Editing a nanobody against a DUF1491 domain-containing protein

The target is a DUF1491 domain-containing protein from Alphaproteobacteria: MLHELKTEIWVGALIARAQIAGASAYVVKKGDLDVGSVIVKTASLNCPAELLVPSRNMSGDVIFVRFEPNQRLDGSVERSREFAIDQYIQKRIAQDRDLWVVEIEDKHGRNFLIEPVE

The starting nanobody, numbered sequentially along its chain: QVQLQESGGGLVQAGGSLRLSCAASGNIFKDYAMGWYRQAPGKEREFVAAIDVDGRINYADSVKGRFTISRDNAKNTVYLQMNSLKPEDTAVYYCASLLGIYWGQGTQVTVSS

The two are predicted to dock like this:
């Protein structure tokens, strides 16, 4: 059902859920209205930055997975993680003009996705 | 390739107004959220205002009610209307796409008391 929506509509629903809950949500980069992929960045003062990237489970259903930047043993912190996330986003935008990027700022770090996040 | 060029900075008395413009070259402006940032001497760059592709807006608390961001996609331009200027608004103002993919060169705003 959800993966059958036009991307523009799916993004609009995500943003509406965030806004109703009191979060800020933005389309950082608009992609293809119908079939564009969507990646979702979450960031706030209180929560480490995360990036949620679409994938599929073994049954072929759409899920989201957390992007894991290169791990560093020297005490990498939120700033280093967010920088790596932003660099990955920049690469994805350069590679895929159809890509959507949504940023959500929520004090509790919620992403408001209804698809499973693994 | 996108290039951003700011204009409209200058010297103004406290309480005055300025309008900054940021013109983008290239055809992809309409697909990016745009923002204004500023940097005062000896300080870190700070967020001022942002406007997304659908016109959703956010402001820093320090400028809310005094500054207005807008965009004109037909002209590939984003604007910052600055009213009720204060000496603490003195800074170099930068236009950027969100996430810092593209940055302008900056325009100086100086507010004298």
């Amino acid at each position: 059902m959800l993966h059958e929506l036009k991307t523009e509509i799916w993004v609009g629903a995500l943003i509406a859920r965030a806004q109703i809950a009191g979060a800020s949500a933005y389309v950082v980069k608009k992609g293809d209205l119908d079939v564009g992929s969507v990646i979702v960045k979450t960031a706030s003062l209180n929560c480490p930055a995360e990036l949620l990237v679409p994938s599929r489970n073994m049954s072929g259903d759409v899920i989201f997975v957390r992007f894991e930047p290169n791990q560093r043993l020297d005490g990498s912190v939120e700033r280093s993680r967010e920088f790596a996330i932003d660099q990955y986003i920049q690469k994805r935008i350069a590679q895929d003009r159809d890509l959507w990027v949504v940023e959500i700022e929520d004090k509790h770090g919620r992403n408001f996705l209804i698809e499973p996040v693994e | 390739q996108v290039q951003l060029q700011e204009s409209g900075g200058g010297l103004v008395q406290a309480g005055g107004s300025l309008r900054l413009s940021c013109a983008a070259s290239g055809n992809i402006f309409k697909d990016y959220a745009m923002g204004w940032y500023r940097q005062a001497p000896g300080k870190e760059r700070e967020f001022v205002a942002a406007i997304d592709v659908d016109g959703r807006i956010n402001y820093a608390d320090s400028v809310k009610g005094r500054f207005t961001i807008s965009r004109d996609n037909a002209k590939n331009t984003v604007y910052l209307q600055m009213n009720s200027l204060k000496p603490e608004d003195t800074a170099v103002y930068y236009c950027a796409s969100l996430l810092g993919i593209y940055w302008g060169q900056g325009t100086q705003v100086t507010v004298s008391s």

All structures and binding outcomes here come from computational prediction, not from measurement.

1. The first variant carries R56L in CDR2, where the binder's Arg56 lies against Ile15 on a target helix. It ranks worse than the starting design. The complex can no longer be modelled reliably, so contacts offer no explanation, although leucine would seem a natural partner for isoleucine.

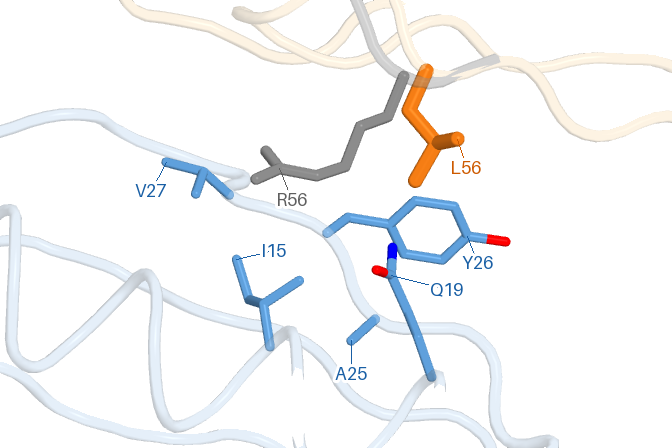
R56L near target Ile15, Gln19 and Tyr26, with the old side chain gray, the new one orange and target residues blue. These views use one predicted model apiece and draw its polar contacts as dashes; the description keeps to bonds found in a majority of the models.

2. Y32D/D54Y changes Tyr32 in CDR1, which rests on target Lys29 and Ile93, and Asp54 in CDR2, which grazes target Val27 and Lys30. Predicted binding is far weaker. No dependable structure emerges; losing the aromatic ring at 32 may hurt, but either edit could be responsible.

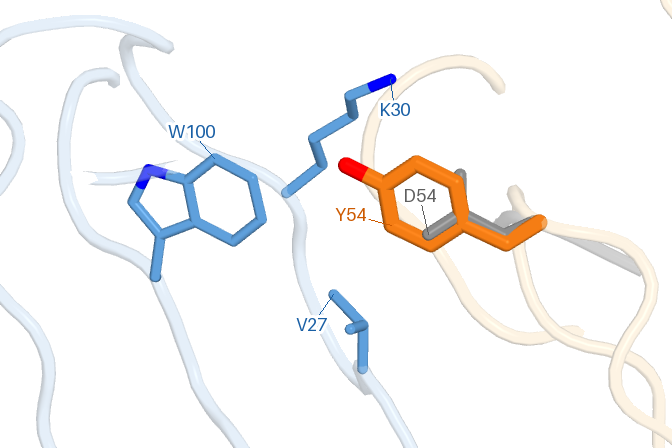
D54Y laid onto the earlier design's pose, with target Val27, Lys30 and Trp100.

3. G100D adds an acidic side chain in CDR3, where Gly100 only brushes target Gln90. The modelled interaction gets weaker. The binder's placement becomes uncertain, perhaps because a charge is poorly accommodated between the contact residues Leu99 and Ile101.

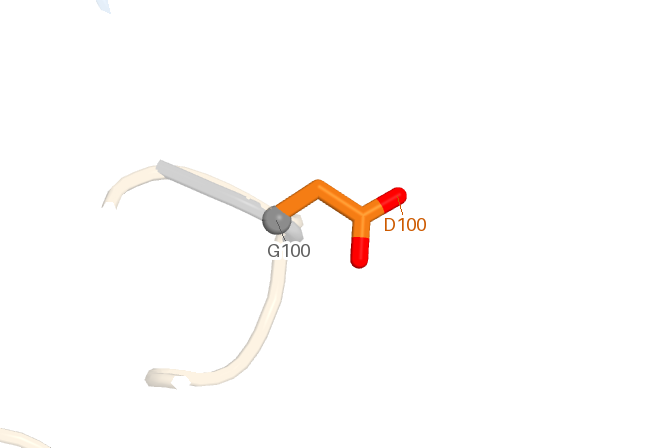
G100D, with no target residue close enough to draw.

4. D31N/Y32W alters neighbours in CDR1. Asp31 touches target Lys29 and makes a backbone-to-backbone hydrogen bond with target Lys30, while Tyr32 meets target Lys29 and Ile93. This variant ranks worse, and its binding geometry is unresolved. Tryptophan may be too bulky, though the pair cannot establish that.

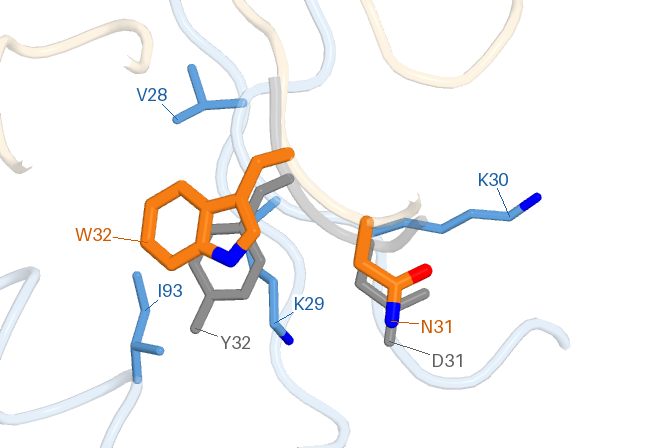
D31N/Y32W beside target Val28, Lys29, Lys30 and Ile93.

5. D31Y/L99V replaces the same aspartate along with Leu99 in CDR3, which sits against target Val28, Asp86 and Ile89 and hydrogen-bonds through its backbone to Gln90. Predicted affinity decreases. Without a trustworthy model of the complex, the larger residue at 31 and the shorter one at 99 both remain suspects.

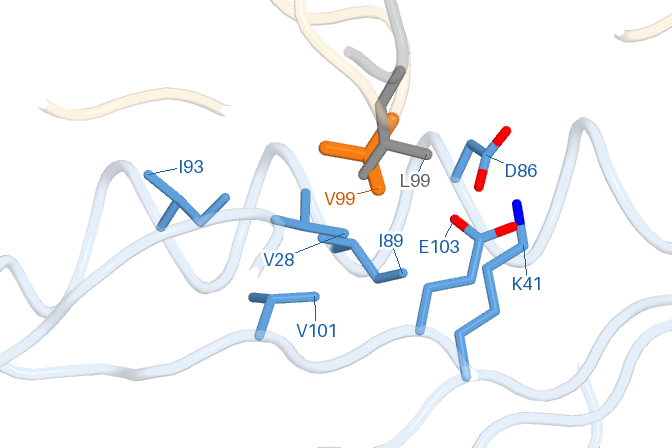
L99V among target residues including Val28, Asp86, Ile89 and Ile93.

6. D31G removes the side chain of Asp31, the binder residue next to target Lys29 and Lys30. The result ranks worse, with no settled position on the target. Glycine can still make backbone hydrogen bonds, but its flexibility may leave CDR1 less well arranged to do so.

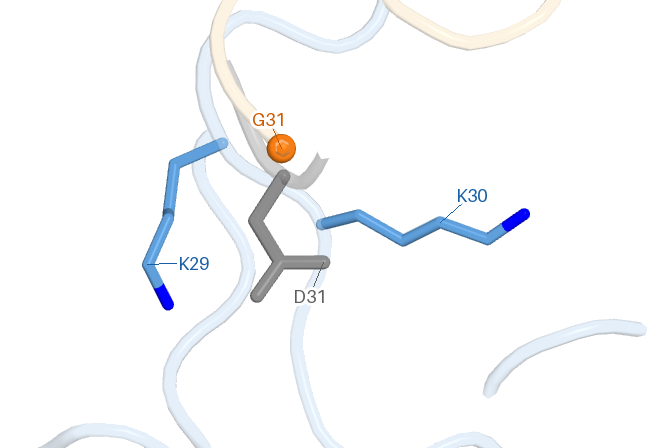
D31G beside target Lys29 and Lys30.

7. I28L/D54P edits the binder's Ile28, a CDR1 residue without lasting target contact, and Asp54, which lightly touches target Val27 and Lys30. Predicted binding is weaker, and the docking is uncertain. Proline restricts the backbone and could distort CDR2, but its effect is not isolated.

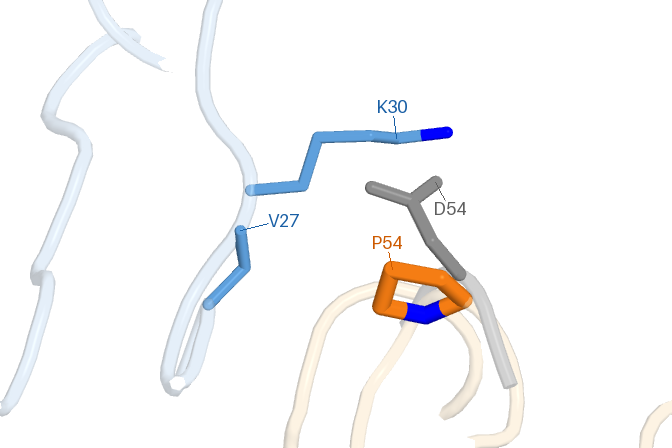
D54P near target Val27 and Lys30.

8. R56W/I101Q changes Arg56, next to target Ile15, and Ile101 in CDR3, which lies against Gln90 and Ile93 on a target helix. The modelled interaction gets much weaker. No reliable arrangement is found, possibly because separate contact patches are disturbed at once.

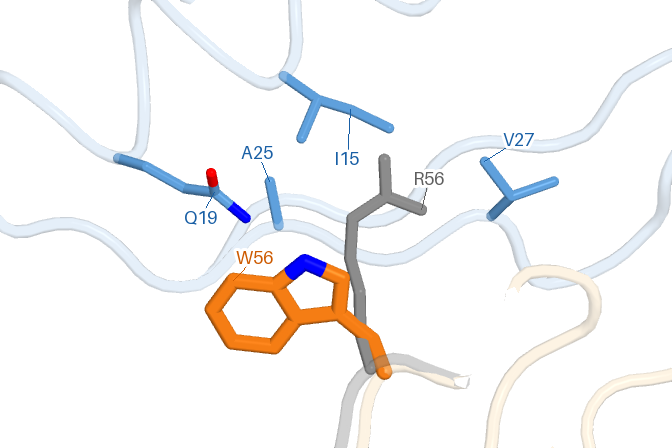
R56W with target Ile15, Gln19, Ala25 and Val27.

9. I57T/N58R falls in CDR2. Ile57 has no consistent target contact, whereas Asn58 rests on and hydrogen-bonds to Tyr26 in a target strand. Predicted affinity increases greatly, making this the best design so far. Arg58 stays against Tyr26 and reaches target Glu103 and Glu105, forming salt bridges. Thr57 skims Tyr26, and Arg56 now leans on that ring too. Pairing a long, positive side chain with the glutamates is the likeliest reason, although I57T may contribute.

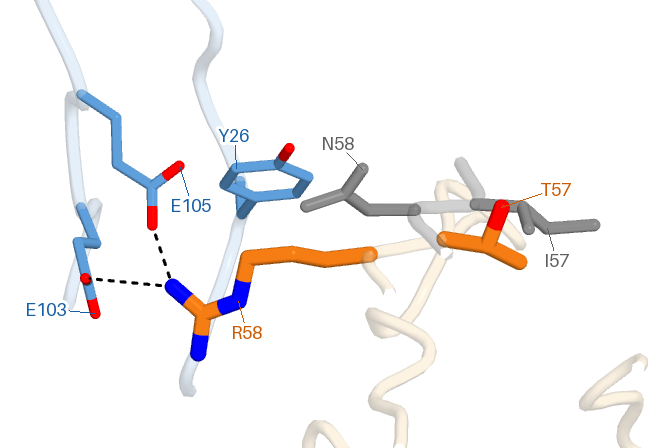
I57T/N58R with target Tyr26, Glu103 and Glu105.

10. K30S shortens the binder's own Lys30, a CDR1 residue that does not steadily touch the target. The ranking is essentially unchanged, and the edit is not kept. Ser30 makes only glancing contact with target Lys30, consistent with a peripheral position.

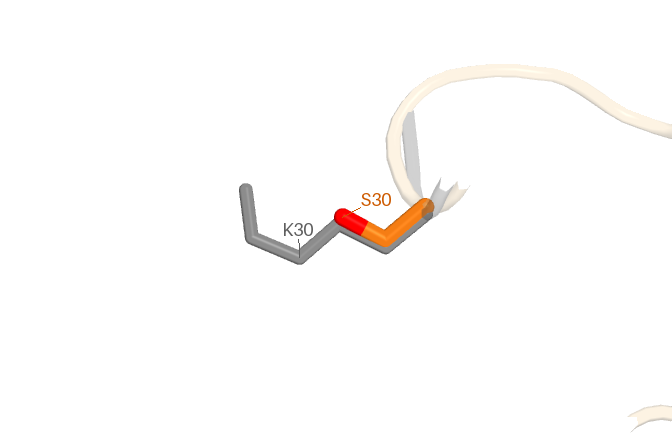
K30S, with no target residue within drawing range.

11. K30S/L99T combines that edit with a change to Leu99, which contacts target Val28, Asp86, Ile89 and Gln90. The variant ranks better, and both edits are carried forward. Thr99 keeps the backbone hydrogen bond to Gln90 and trades leucine's other contacts for target Ile93, which the binder's Tyr32 no longer touches. Ser30 makes no lasting contact. Since K30S alone was neutral, the gain probably comes from threonine, whose small, partly polar side chain may fit better against this helix.

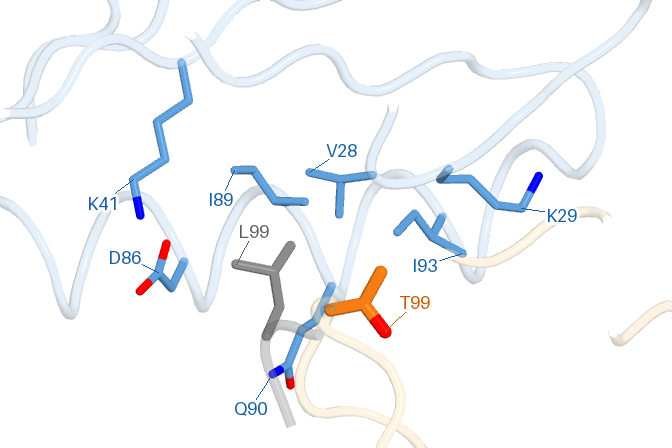
L99T among target residues including Val28, Ile89, Gln90 and Ile93.

12. Y32F/R58N removes the hydroxyl from Tyr32, which lies on target Lys29, and reverts Arg58, which at this stage contacts target Tyr26 and forms a salt bridge with Glu105. Predicted binding is much weaker. Phe32 still meets Lys29, but Asn58 offers only a hydrogen bond to Glu105, and both it and Arg56 lack the packing against Tyr26. This points toward the arginine's importance, without clearing Y32F.

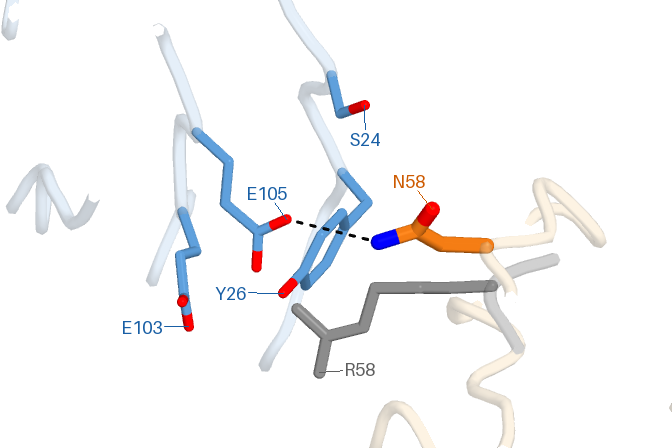
R58N with target Ser24, Tyr26, Glu103 and Glu105.

13. D52S/G100M replaces Asp52 in CDR2, which touches target Tyr26 and hydrogen-bonds to the backbone of Val27, and Gly100, at the fringe of target Gln90. This pair ranks far worse. Ser52 retains the Tyr26 contact but loses the hydrogen bond, plausibly because it is too short. Met100 adds bulk without engaging Gln90 further. Asp31 picks up contact with target Lys29, evidently too little to compensate.

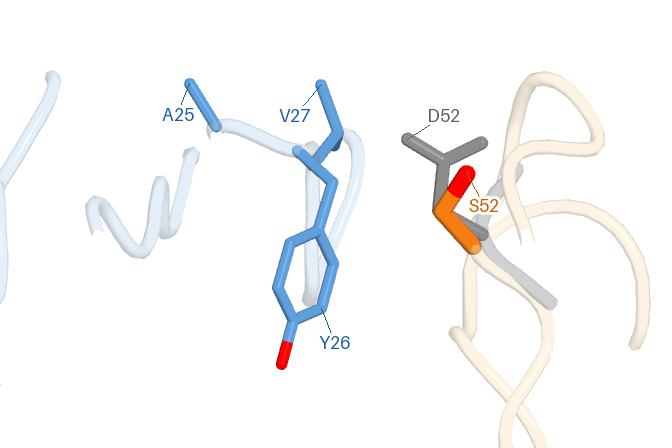
D52S beside target Ala25, Tyr26 and Val27.

14. M34L changes Met34 in CDR1, which has no regular contact with the target. The modelled interaction gets stronger, and this becomes the best design so far. Leu34 also stays out of the interface. Elsewhere, Asp31 now rests on target Lys29, while Val53 loses target Val27 and Arg56 loses target Tyr26. These shifts do not explain the gain. This position usually faces the nanobody core, so leucine may help indirectly by supporting the loop.

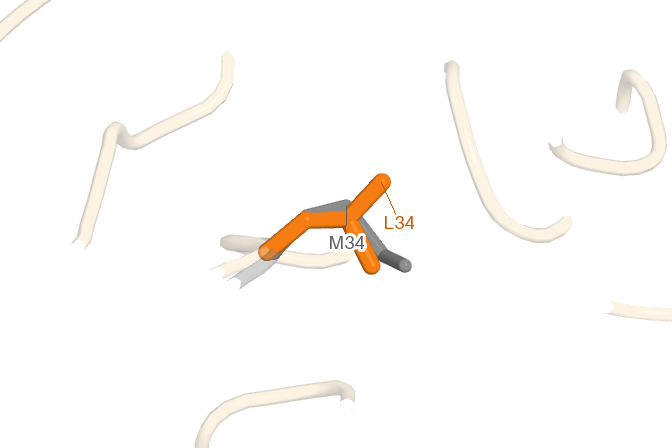
M34L, with no target residue near enough to show.

15. D52R/L98I swaps Asp52, hydrogen-bonded to the backbone of target Val27, and Leu98 in CDR3, which grazes target Val28. Predicted affinity decreases sharply, and the model cannot place the binder with confidence. Arginine is large and cannot accept a hydrogen bond as aspartate does, a plausible cause, though L98I is not tested alone.

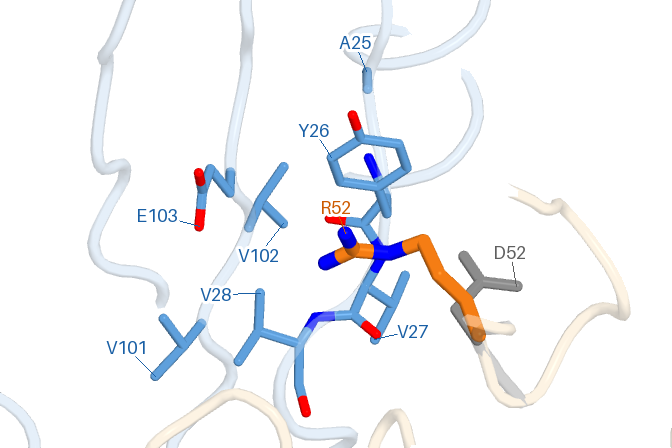
D52R laid onto the earlier design's pose, with target residues including Tyr26, Val27 and Glu103.

16. D31N now appears alone, removing the charge from the residue that touches target Lys29 and shares a backbone hydrogen bond with target Lys30. Predicted binding holds about level, so Asp31 stays. Asn31 preserves the hydrogen bond but lets go of Lys29, while Arg56 regains target Tyr26. The charge seems dispensable, which casts suspicion on tryptophan in the earlier D31N/Y32W variant, although that was built on a different design.

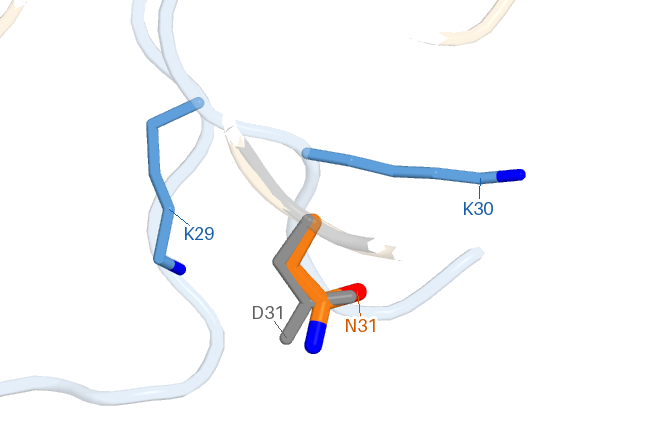
D31N next to target Lys29 and Lys30.

17. Y32I puts a branched aliphatic side chain in place of the ring lying along target Lys29. It ranks far worse. Ile32 scarcely reaches target Val28 and Lys29, and renewed contact between Val53 and target Val27 does not make up for it. Tyrosine's broad face probably covers the lysine's hydrocarbon stem in a way isoleucine cannot.

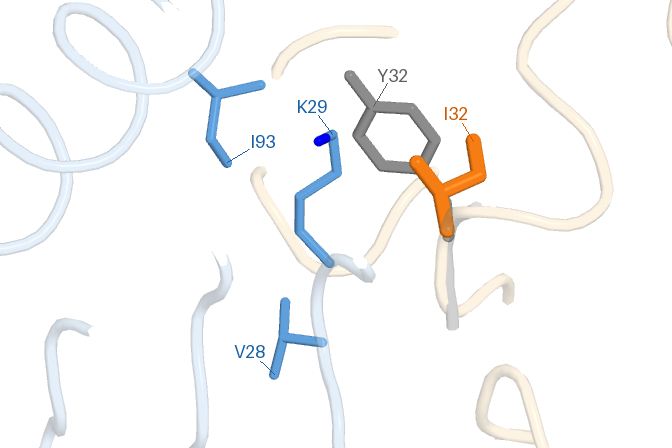
Y32I with target Val28, Lys29 and Ile93.

18. V53I/G100S slightly enlarges Val53 in CDR2, which sits against Lys30 in a target loop, and Gly100, marginally in touch with target Gln90. Predicted affinity is about the same, and neither edit is retained. Ile53 adds contact with target Val27, Ser100 remains at the edge of Gln90, and Arg56 again meets target Tyr26. Extra contacts need not improve a prediction.

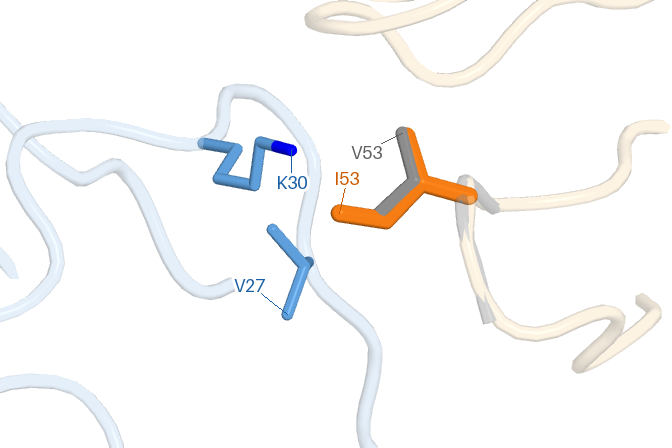
V53I beside target Val27 and Lys30.

19. Y32H/R56K changes Tyr32, against target Lys29, and Arg56, against target Ile15. The modelled interaction gets weaker. His32 keeps the Lys29 contact with a smaller ring, while Lys56 lies on target Tyr26 instead of Ile15. Either change could matter, and keeping a ring and a positive charge is apparently not enough.

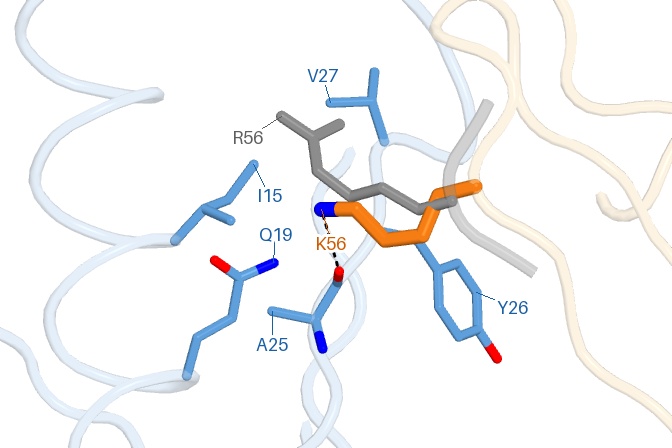
R56K with target residues including Ile15, Gln19 and Tyr26.

The best design overall is variant 14, which carries K30S/M34L/I57T/N58R/L99T. It ranks far better than the start, and its interface is predicted with confidence.

Its sequence: QVQLQESGGGLVQAGGSLRLSCAASGNIFSDYALGWYRQAPGKEREFVAAIDVDGRTRYADSVKGRFTISRDNAKNTVYLQMNSLKPEDTAVYYCASLTGIYWGQGTQVTVSS

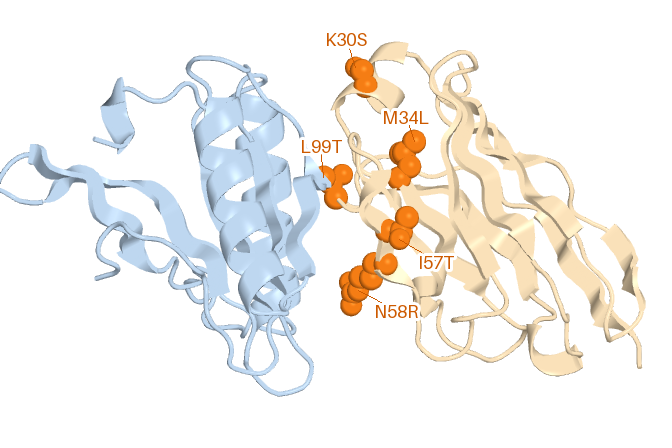
The final complex, with the target pale blue, the binder pale orange and side chains that differ from the start as orange spheres.

The predictions favor a binder that hydrogen-bonds to the target backbone from Val27 to Lys30. The binder's Ala33 pairs backbone to backbone with target Val28, position 31 does the same with target Lys30, and Asp52 bonds to the backbone of target Val27. Aspartate or asparagine serves at 31, and tyrosine at 32 covers target Lys29. Val53 rests on target Lys30, where isoleucine also seems tolerated.

Around this strand, the models favor a long, positive side chain at 58, with arginine lying on target Tyr26 and pairing with Glu105, and they favor keeping Arg56 beside target Ile15. Against the target helix bearing Gln90 and Ile93, they prefer the small Thr99 alongside the hydrophobic Ile101, with a small, uncharged residue between them. Leucine at 34 appears to help from behind the interface.

The single edits the predictions argue against are glycine at 31, isoleucine at 32, leucine at 56 and aspartate at 100. Every variant that replaces Tyr32, Asp52 or Arg56 ranks worse, so these are best kept, though much of that evidence comes from paired edits.